Student: A glutamate heads a short run of loop residues on our target, the ChrR-like cupin domain-containing protein from Hyphomicrobiales, and an 82-residue minibinder is modelled against that stretch.

The target sequence, possibly one domain of the protein: MADIACSDDSAAPAAPNRTAGMAFPIDPGTGKEHREFFEIDEVDGWVEVAPGIEAKVLAGSIDEAARKGHLNRLVRWAPHARIDEVKVHDFYEEVFVARGSLIVAAQTPPHTPETFNAPSFACRPPGALHGPFQAGPDGCLLFETQFYL

The starting binder: SDDSARAREGETPEERLERRKQRMRRQAAVLIRVFLRRGAPVEDFLEKAKLLLELNGMSDDDQKELLAEFKKAFLEEKAARQ

Predicted complex (target, then binder):
């Protein structure tokens, strides 16, 4: 049986891999490995990315300088937490609102805020403007993917 | 770097404005790369860049100044890639 090297520590440690040591190669394009179900709270790994907003990597990574990778993460927002910036990136991003609500300004004038309750979804190809955002009164939980093709 | 739109303690209004402009320049650089890679005309880029500035709350005068700067940057980068 081939040895499977343990991953080194990273900014967002992954949950235990119950399939470690099985003969499935890690995908060289994304660095992802086969991982069966695990409970999200089984492993710590929340990192604050903005005031009241934390992210936990579930699988993979992204390298913007190399324009490669595929990342899956959760993002949890405290009630009323907000991102005031409107941003754009060169990777694809998909966002599923799994719990709570997110308030988003419309892209067309007069940019009226609209509330999106779970379940809601956004697809952002490279160049898509997004923001500002505010979590609703119960906060929100987002599942996000970020990737290059 | 200065990706936050929120005011910093002790920051003057002029310092905050300059930081916002620098953030807009970084975001416009992303848009330039995306639109050039897709072969989009400068008009399509400028429409999206104007929306970026508007949504980020830039004044009309600052939008006019920055869009002229971004148009020049787009056209220079387009020429460099040919």
């Amino acid at each position: 049986m081939a040895d499977i090297a343990c991953s080194d520590d990273s900014a967002a440690p992954a949950a235990p891999n119950r399939t470690a040591g099985m003969a499935f190669p890690i995908d060289p394009g994304t660095g992802k490995e086969h991982r069966e179900f695990f409970e999200i709270d089984e492993v710590d790994g929340w990192v604050e990315v903005a005031p009241g907003i934390e992210a936990k990597v579930l699988a993979g990574s992204i390298d913007e300088a190399a324009r490669k990778g595929h990342l899956n993460r959760l993002v949890r927002w405290a009630p009323h937490a907000r991102i005031d910036e409107v941003k754009v990136h060169d990777f694809y991003e998909e966002v599923f609102v799994a719990r709570g609500s997110l308030i988003v300004a419309a892209q067309t004038p007069p940019h009226t805020p609209e509330t999106f309750n779970a379940p809601s979804f956004a697809c952002r190809p490279p160049g898509a403007l997004h923001g500002p955002f505010q979590a609703g009164p119960d906060g929100c939980l987002l599942f996000e993917t970020q990737f290059y093709l | 770097s200065d990706d936050s739109a929120r005011a910093r303690e002790g920051e003057t209004p002029e310092e905050r404005l300059e930081r916002r402009k620098q953030r807009m320049r970084r975001q416009a650089a992303v848009l330039i790369r995306v639109f050039l890679r897709r072969g989009a005309p400068v008009e399509d880029f400028l429409e999206k860049a104007k929306l970026l500035l508007e949504l980020n709350g830039m004044s009309d005068d600052d939008q006019k100044e920055l869009l002229a700067e971004f148009k020049k940057a787009f056209l220079e980068e387009k020429a460099a890639r040919q």

How do they meet?

Tutor: That glutamate is target Glu85. The binder's first helix lies across target Lys87 to Asp90 and reaches Pro126 and Gly127, while its second helix covers target Val86, His111 and Leu129. All structures and binding effects here are inferred by computation, not measured.

Student: The first mutant has V34T and R38Y, in helix 1. Val34 rests against target Asp90, Pro126 and Gly127, while Arg38 grazes target Pro125 and Pro126. What happens?

Tutor: Predicted binding is weaker. Thr34 keeps only target Pro126, Tyr38 brushes target Tyr92 and Pro126, and binder Arg37 loses its salt bridge to target Asp90. A hydroxyl may suit this patch less than valine's methyl, though either replacement could be responsible.

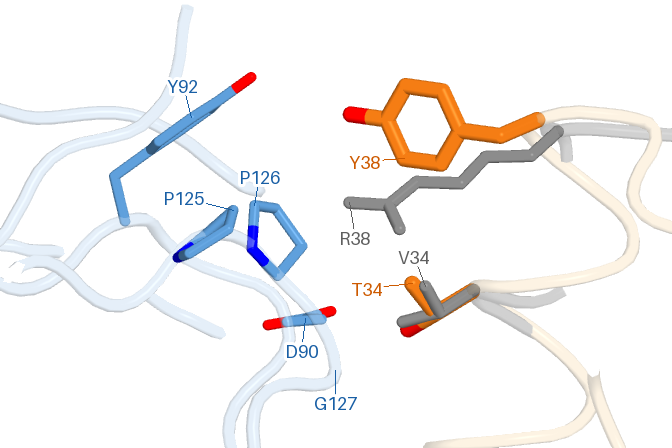
V34T and R38Y near target Asp90, Tyr92 and Pro126, with old side chains gray, new ones orange and target residues blue. Throughout, dashed lines are the polar contacts of just the one model drawn; a bond that most other predictions lack is treated as absent in the text.

Student: What about R6A and K48Q? Arg6, in the binder's opening loop, skims target Pro51, and Lys48 in helix 2 lies against target Leu129.

Tutor: The pair is expected to enhance affinity, so this becomes the working design, the basis for further comparison. Ala6 has no lasting contact and Gln48 stays on target Leu129. Binder Arg23 gains a salt bridge to target Glu85, and binder Leu55 reaches target Gln107. Shedding two positive charges may help the binder settle, but their contributions cannot be separated.

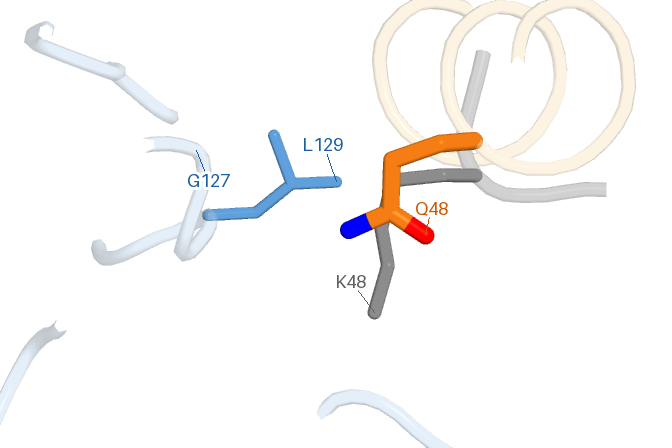
K48Q beside target Gly127 and Leu129.

Student: And Q27A with V30I, in helix 1? Gln27 contacts target Lys87 and Val88, hydrogen-bonding to the latter's backbone. Val30 covers target Val88, His89 and Asp90.

Tutor: This mutant is expected to reduce affinity. Ile30 keeps the same partners, but Ala27 only grazes target Val88. The likelier cost is at position 27, since alanine has neither the reach nor a side chain that can hydrogen-bond.

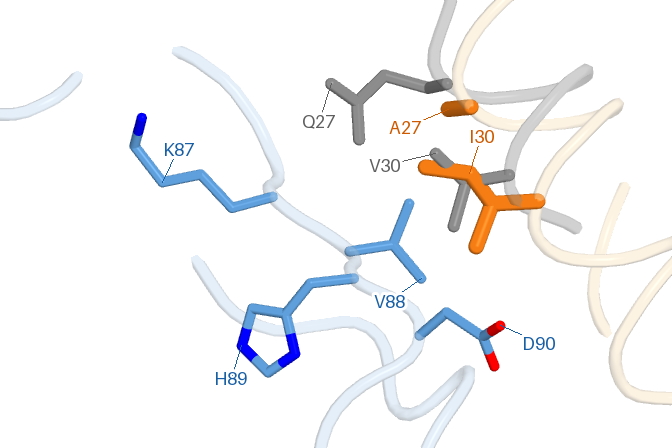
Q27A and V30I along target Lys87, Val88, His89 and Asp90.

Student: Take D3Y, L31D and N56W. Binder Asp3 has no stable contact, Leu31 sits on target Val88 and Gly127, and Asn56 in helix 2 hydrogen-bonds to the backbone of target Val86.

Tutor: Predicted binding is far weaker, and the binder cannot be placed reliably, so there are no new contacts to read. Burying a charge at position 31 or swapping a small amide for a bulky ring at 56 could each be costly.

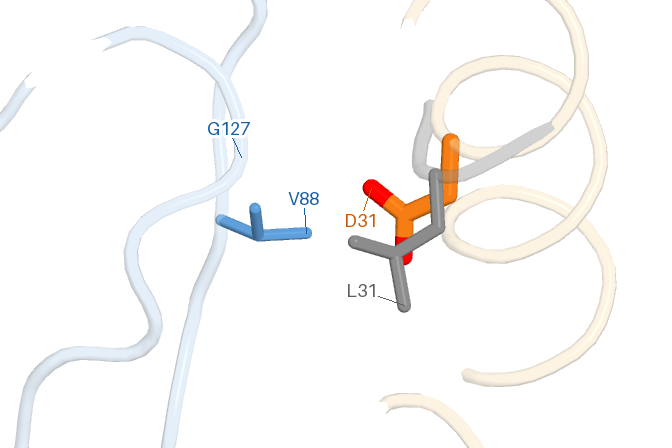
L31D near target Val88 and Gly127, with the mutant laid onto the earlier design's pose.

Student: How do A5L, R38N and Q48D fare? In the working design, Ala5 brushes target Glu85, Arg38 hydrogen-bonds to the backbone of target Pro126, and Gln48 meets target Leu129.

Tutor: They weaken predicted binding. Leu5 gains nothing, Asn38 loses touch, and Asp48 scarcely reaches target Leu129. The salt bridge to target Asp90 also passes from binder Arg37 to Arg33. The shorter side chains at 38 and 48 may simply lack reach.

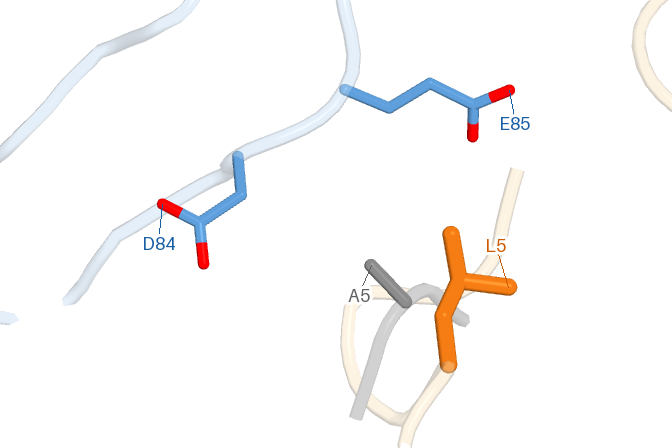
A5L next to target Asp84 and Glu85.

Student: Suppose Q48L comes with N56K, changing the glutamine on target Leu129 and the asparagine bonded to target Val86.

Tutor: Affinity is expected to fall sharply, and no dependable arrangement of the complex emerges. As with tryptophan, I suspect lysine cannot reproduce asparagine's close fit to the target backbone, although Q48L may contribute.

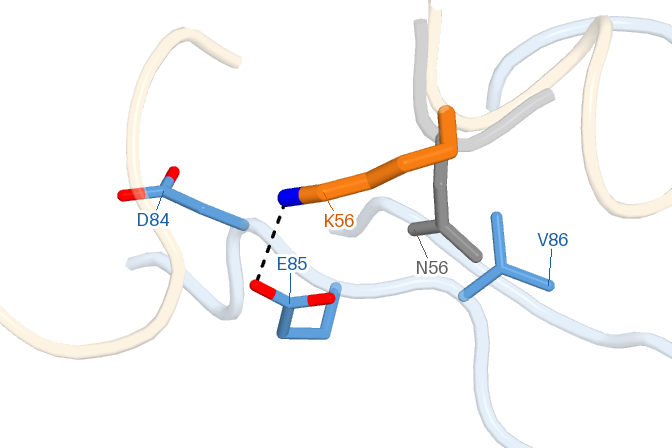
N56K facing target Asp84, Glu85 and Val86.

Student: What of A5D and Q27R? Ala5 lightly touches target Glu85, while Gln27 lies along target Lys87 and bonds to the Val88 backbone.

Tutor: Predicted binding is stronger, and both replacements enter the working design. Arg27 forms a salt bridge with target Glu85 and a hydrogen bond to the backbone of target Val86, while still lying against Lys87 and Val88. Those gains plausibly outweigh two like-charge pairings, Arg27 near target Lys87 and Asp5 near target Glu85.

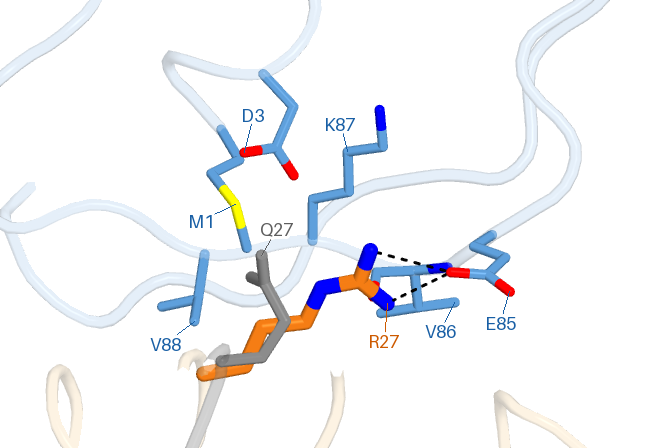
Q27R among target Glu85, Val86, Lys87 and Val88.

Student: Consider R23N, R37Q and L55D. Arg23 pairs with target Glu85, Arg37 pairs with target Asp90 beside target Arg67, and Leu55 rests on target Val86 and Gln107.

Tutor: Together they are expected to reduce affinity greatly. Asn23 and Gln37 hold no contact, Asp55 keeps only target Val86, and binder Arg27 loses its backbone hydrogen bond. Removing salt bridges and putting a carboxylate against valine probably both hurt.

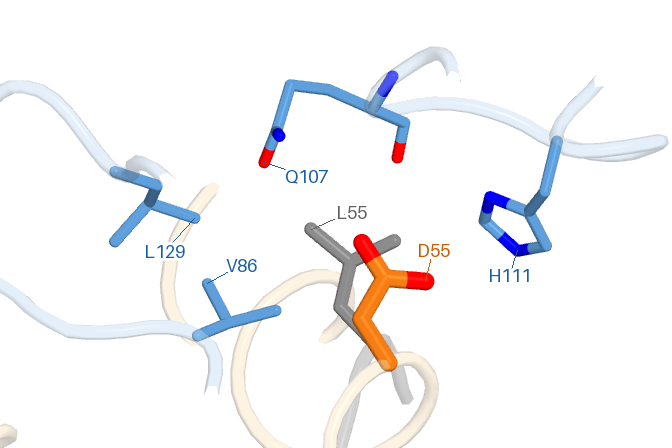
L55D near target Val86, Gln107, His111 and Leu129.

Student: And R27F with V34H? Arg27 has its bonds to target Glu85 and Val86, and Val34 now sits on target Pro126 and Gly127.

Tutor: Much weaker binding is predicted. Phe27 covers target Glu85, Lys87 and Val88 but makes neither polar bond. His34 keeps its neighbours and hydrogen-bonds to target Asp90, which loses its salt bridge with binder Arg37. Packing alone seems a poor substitute for those charge pairs.

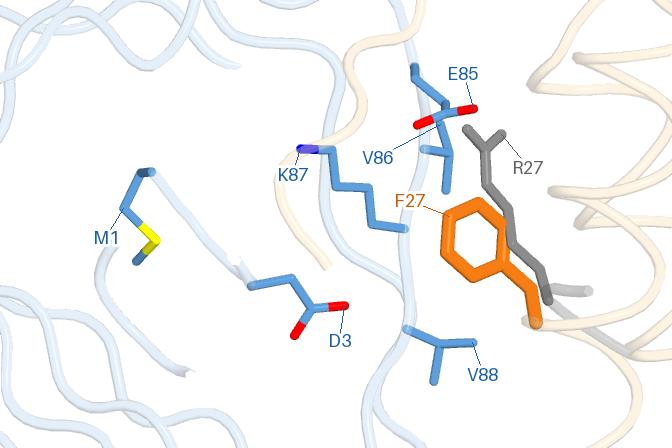
R27F beside target Glu85, Val86, Lys87 and Val88.

Student: In helix 2, what do E47A and L51E do? Glu47 has no regular partner on the target, and Leu51 leans on target Leu129.

Tutor: Predicted binding is weaker. Ala47 stays out of contact, and Glu51 still meets target Leu129. The contact survives, but a charged group is presumably a poorer neighbour for that hydrophobic side chain.

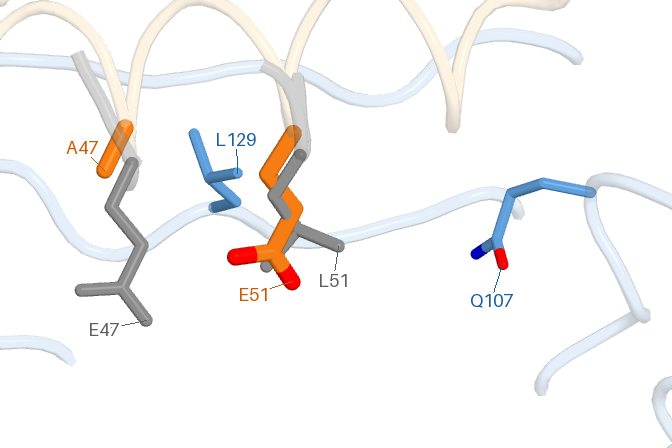
L51E and E47A with target Gln107 and Leu129.

Student: How about D3F and R33M? Binder Asp3 now lies near the target's own Asp3, and Arg33 just reaches target Asp90.

Tutor: A large loss of affinity is expected. Phe3 settles on target Ala50, Pro51 and Ile83, with a backbone hydrogen bond to target Asp84, while Met33 makes no lasting contact. Binder Arg27 loses its packing against target Glu85 and Lys87. The repositioned loop may disturb the main interface, but the contacts do not readily explain so large a drop.

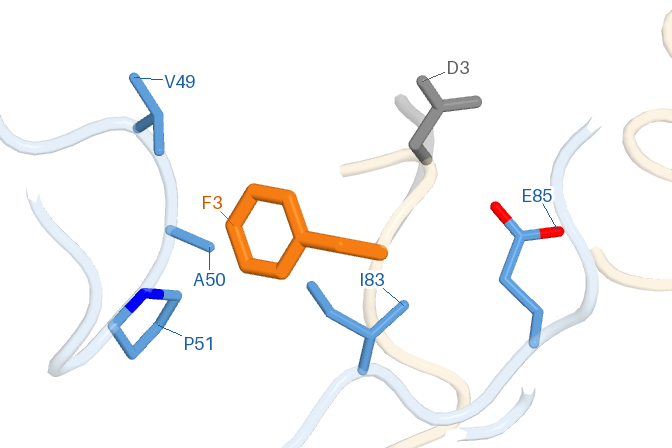
D3F near target Ala50, Pro51 and Ile83, with the old binder laid onto the new pose.

Student: Another mutant combines D3N, R27E and L52W. Binder Asp3 is near target Asp3, Arg27 pairs with target Glu85, and Leu52 touches target Leu129.

Tutor: Its predicted binding is weaker. Asn3 skims target Glu85 and Lys87, and Trp52 spreads over target Val86, Val88 and Leu129, bonding to the Val86 backbone. Glu27 bonds to the backbone of target Val88, but binder positions 23 and 27 both lose their salt bridges to target Glu85. That loss probably outweighs whatever tryptophan adds.

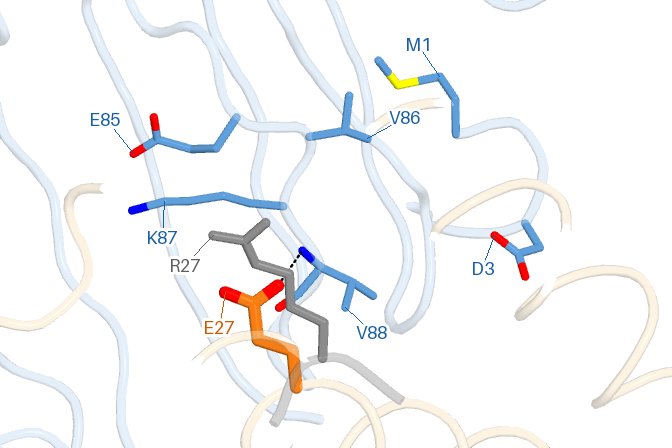
R27E alongside target Glu85, Val86, Lys87 and Val88.

Student: What follows from R37Y and L55Q? Arg37 contacts target Asp90 and Arg67, and Leu55 contacts target Val86 and Gln107.

Tutor: They are expected to reduce affinity substantially. Tyr37 has no stable contact, whereas Gln55 keeps both neighbours and adds a hydrogen bond to the backbone of target Gln107. The missing salt bridge to target Asp90 is a likely cause, though position 55 again turns polar in the same mutant.

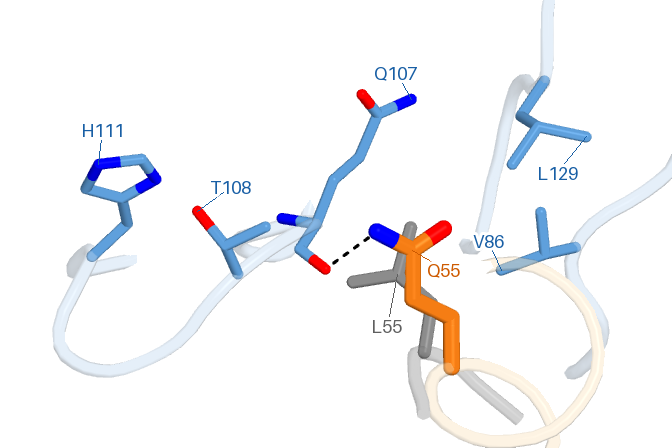
L55Q near target Val86, Gln107 and His111.

Student: And Q22N, E47A and L75Y, one in each helix? None of the old residues consistently touches the target.

Tutor: Predicted binding is essentially unchanged, and the working design stays as it is. The new residues also remain clear of the target, though binder Gln48 gains a hydrogen bond to the backbone of target Gly127. Since E47A appears tolerated here, L51E is the likelier cost in the earlier pairing.

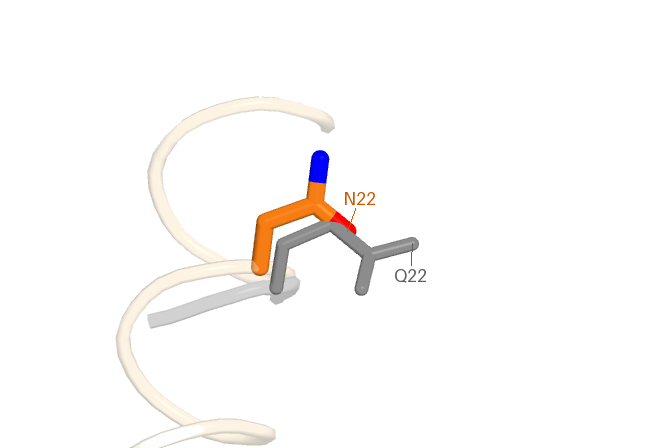
Q22N, with no target residue close enough to be drawn.

Student: What if L52K joins N56V? Leu52 lies against target Leu129, and Asn56 bonds to the backbone of target Val86.

Tutor: Predicted binding is much weaker, with no trustworthy placement of the binder. Valine's side chain cannot hydrogen-bond, and lysine brings charge to a hydrophobic patch. Tryptophan, lysine and valine at 56 all accompany this result, which suggests asparagine matters, although it is never replaced alone.

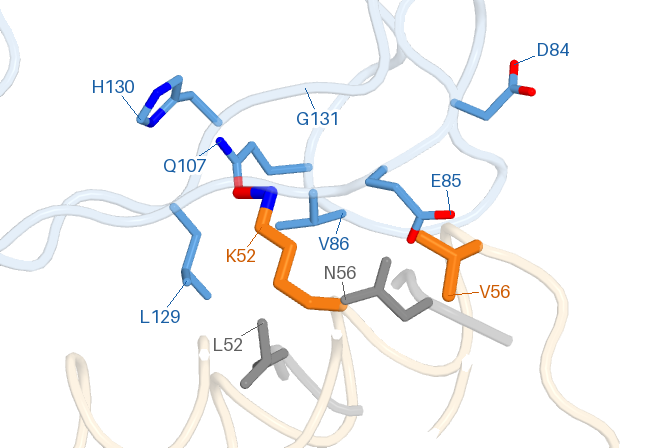
L52K and N56V near target Glu85, Val86, Gln107 and Leu129.

Student: Take D5A, R20K and K64E. Asp5 sits near the like charge of target Glu85, Arg20 grazes that same residue, and Lys64 in helix 3 has no settled contact.

Tutor: This set is expected to enhance affinity, and all three join the working design. The restored Ala5 nestles against target Glu85, Lys20 still only grazes it, and Glu64 stays clear. Binder Asp3 gains a salt bridge to target Lys87. Relieving repulsion at position 5 is a plausible explanation, but it is not isolated.

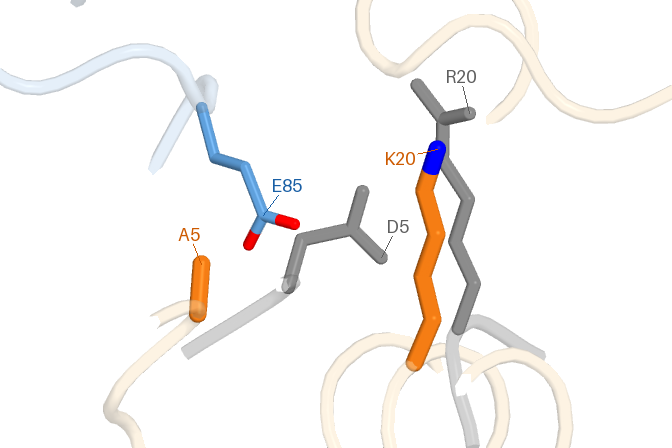
D5A and R20K around target Glu85.

Student: And A5K, R33K and V34S? Ala5 is against target Glu85, Arg33 brushes target Asp90, and Val34 covers target Pro126 and Gly127.

Tutor: Binding is predicted to be far weaker. Lys5 makes a salt bridge with target Asp84, Lys33 loses touch, and Ser34 hydrogen-bonds to target Asp90 and the Gly127 backbone. These added bonds do not explain the decline. Still, threonine, histidine and serine at 34 all appear in mutants with weaker predicted binding, so nonpolar packing may be worth more there than hydrogen bonds that compete with water.

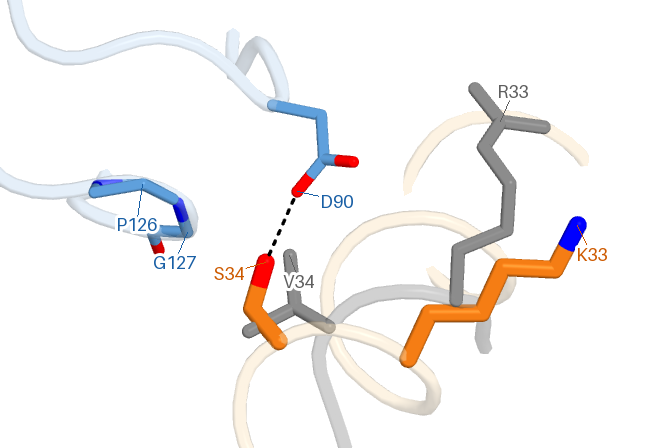
V34S and R33K near target Asp90, Pro126 and Gly127.

Student: Which design comes out best overall?

Tutor: The working design carrying R6A, R20K, Q27R, K48Q and K64E, with position 5 back at alanine. Its predicted binding is far stronger than the start's, and its interface is modelled with confidence.

Its sequence: SDDSAAAREGETPEERLERKKQRMRRRAAVLIRVFLRRGAPVEDFLEQAKLLLELNGMSDDDQEELLAEFKKAFLEEKAARQ

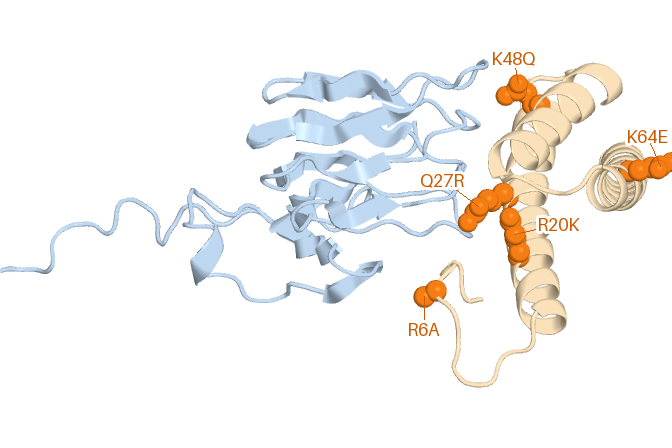
The whole final complex, with the target pale blue, the binder pale orange and side chains that differ from the start as orange spheres.

Student: So what does this target want from a binder?

Tutor: The predictions favor arginines facing its acidic loop residues: binder Arg23 and Arg27 at target Glu85, and binder Arg37 at target Asp90. They also favor hydrogen bonds to the backbone of target Val86, supplied by binder Arg27 and the compact Asn56. In the binder's loop, a small Ala5 fits beside target Glu85 while Asp3 pairs with target Lys87.

Around these, they favor aliphatic side chains. Binder Val30, Leu31 and Val34 cover target Val88 to Asp90, Pro126 and Gly127, and binder Leu51, Leu52 and Leu55 cover target Val86, Gln107 and Leu129. Because the replacements come in groups, each preference is an inference. With that caution, the predictions argue against polar or charged residues on those hydrophobic patches, a short, aromatic or acidic residue at 27, and giving up binder Arg37 or Asn56.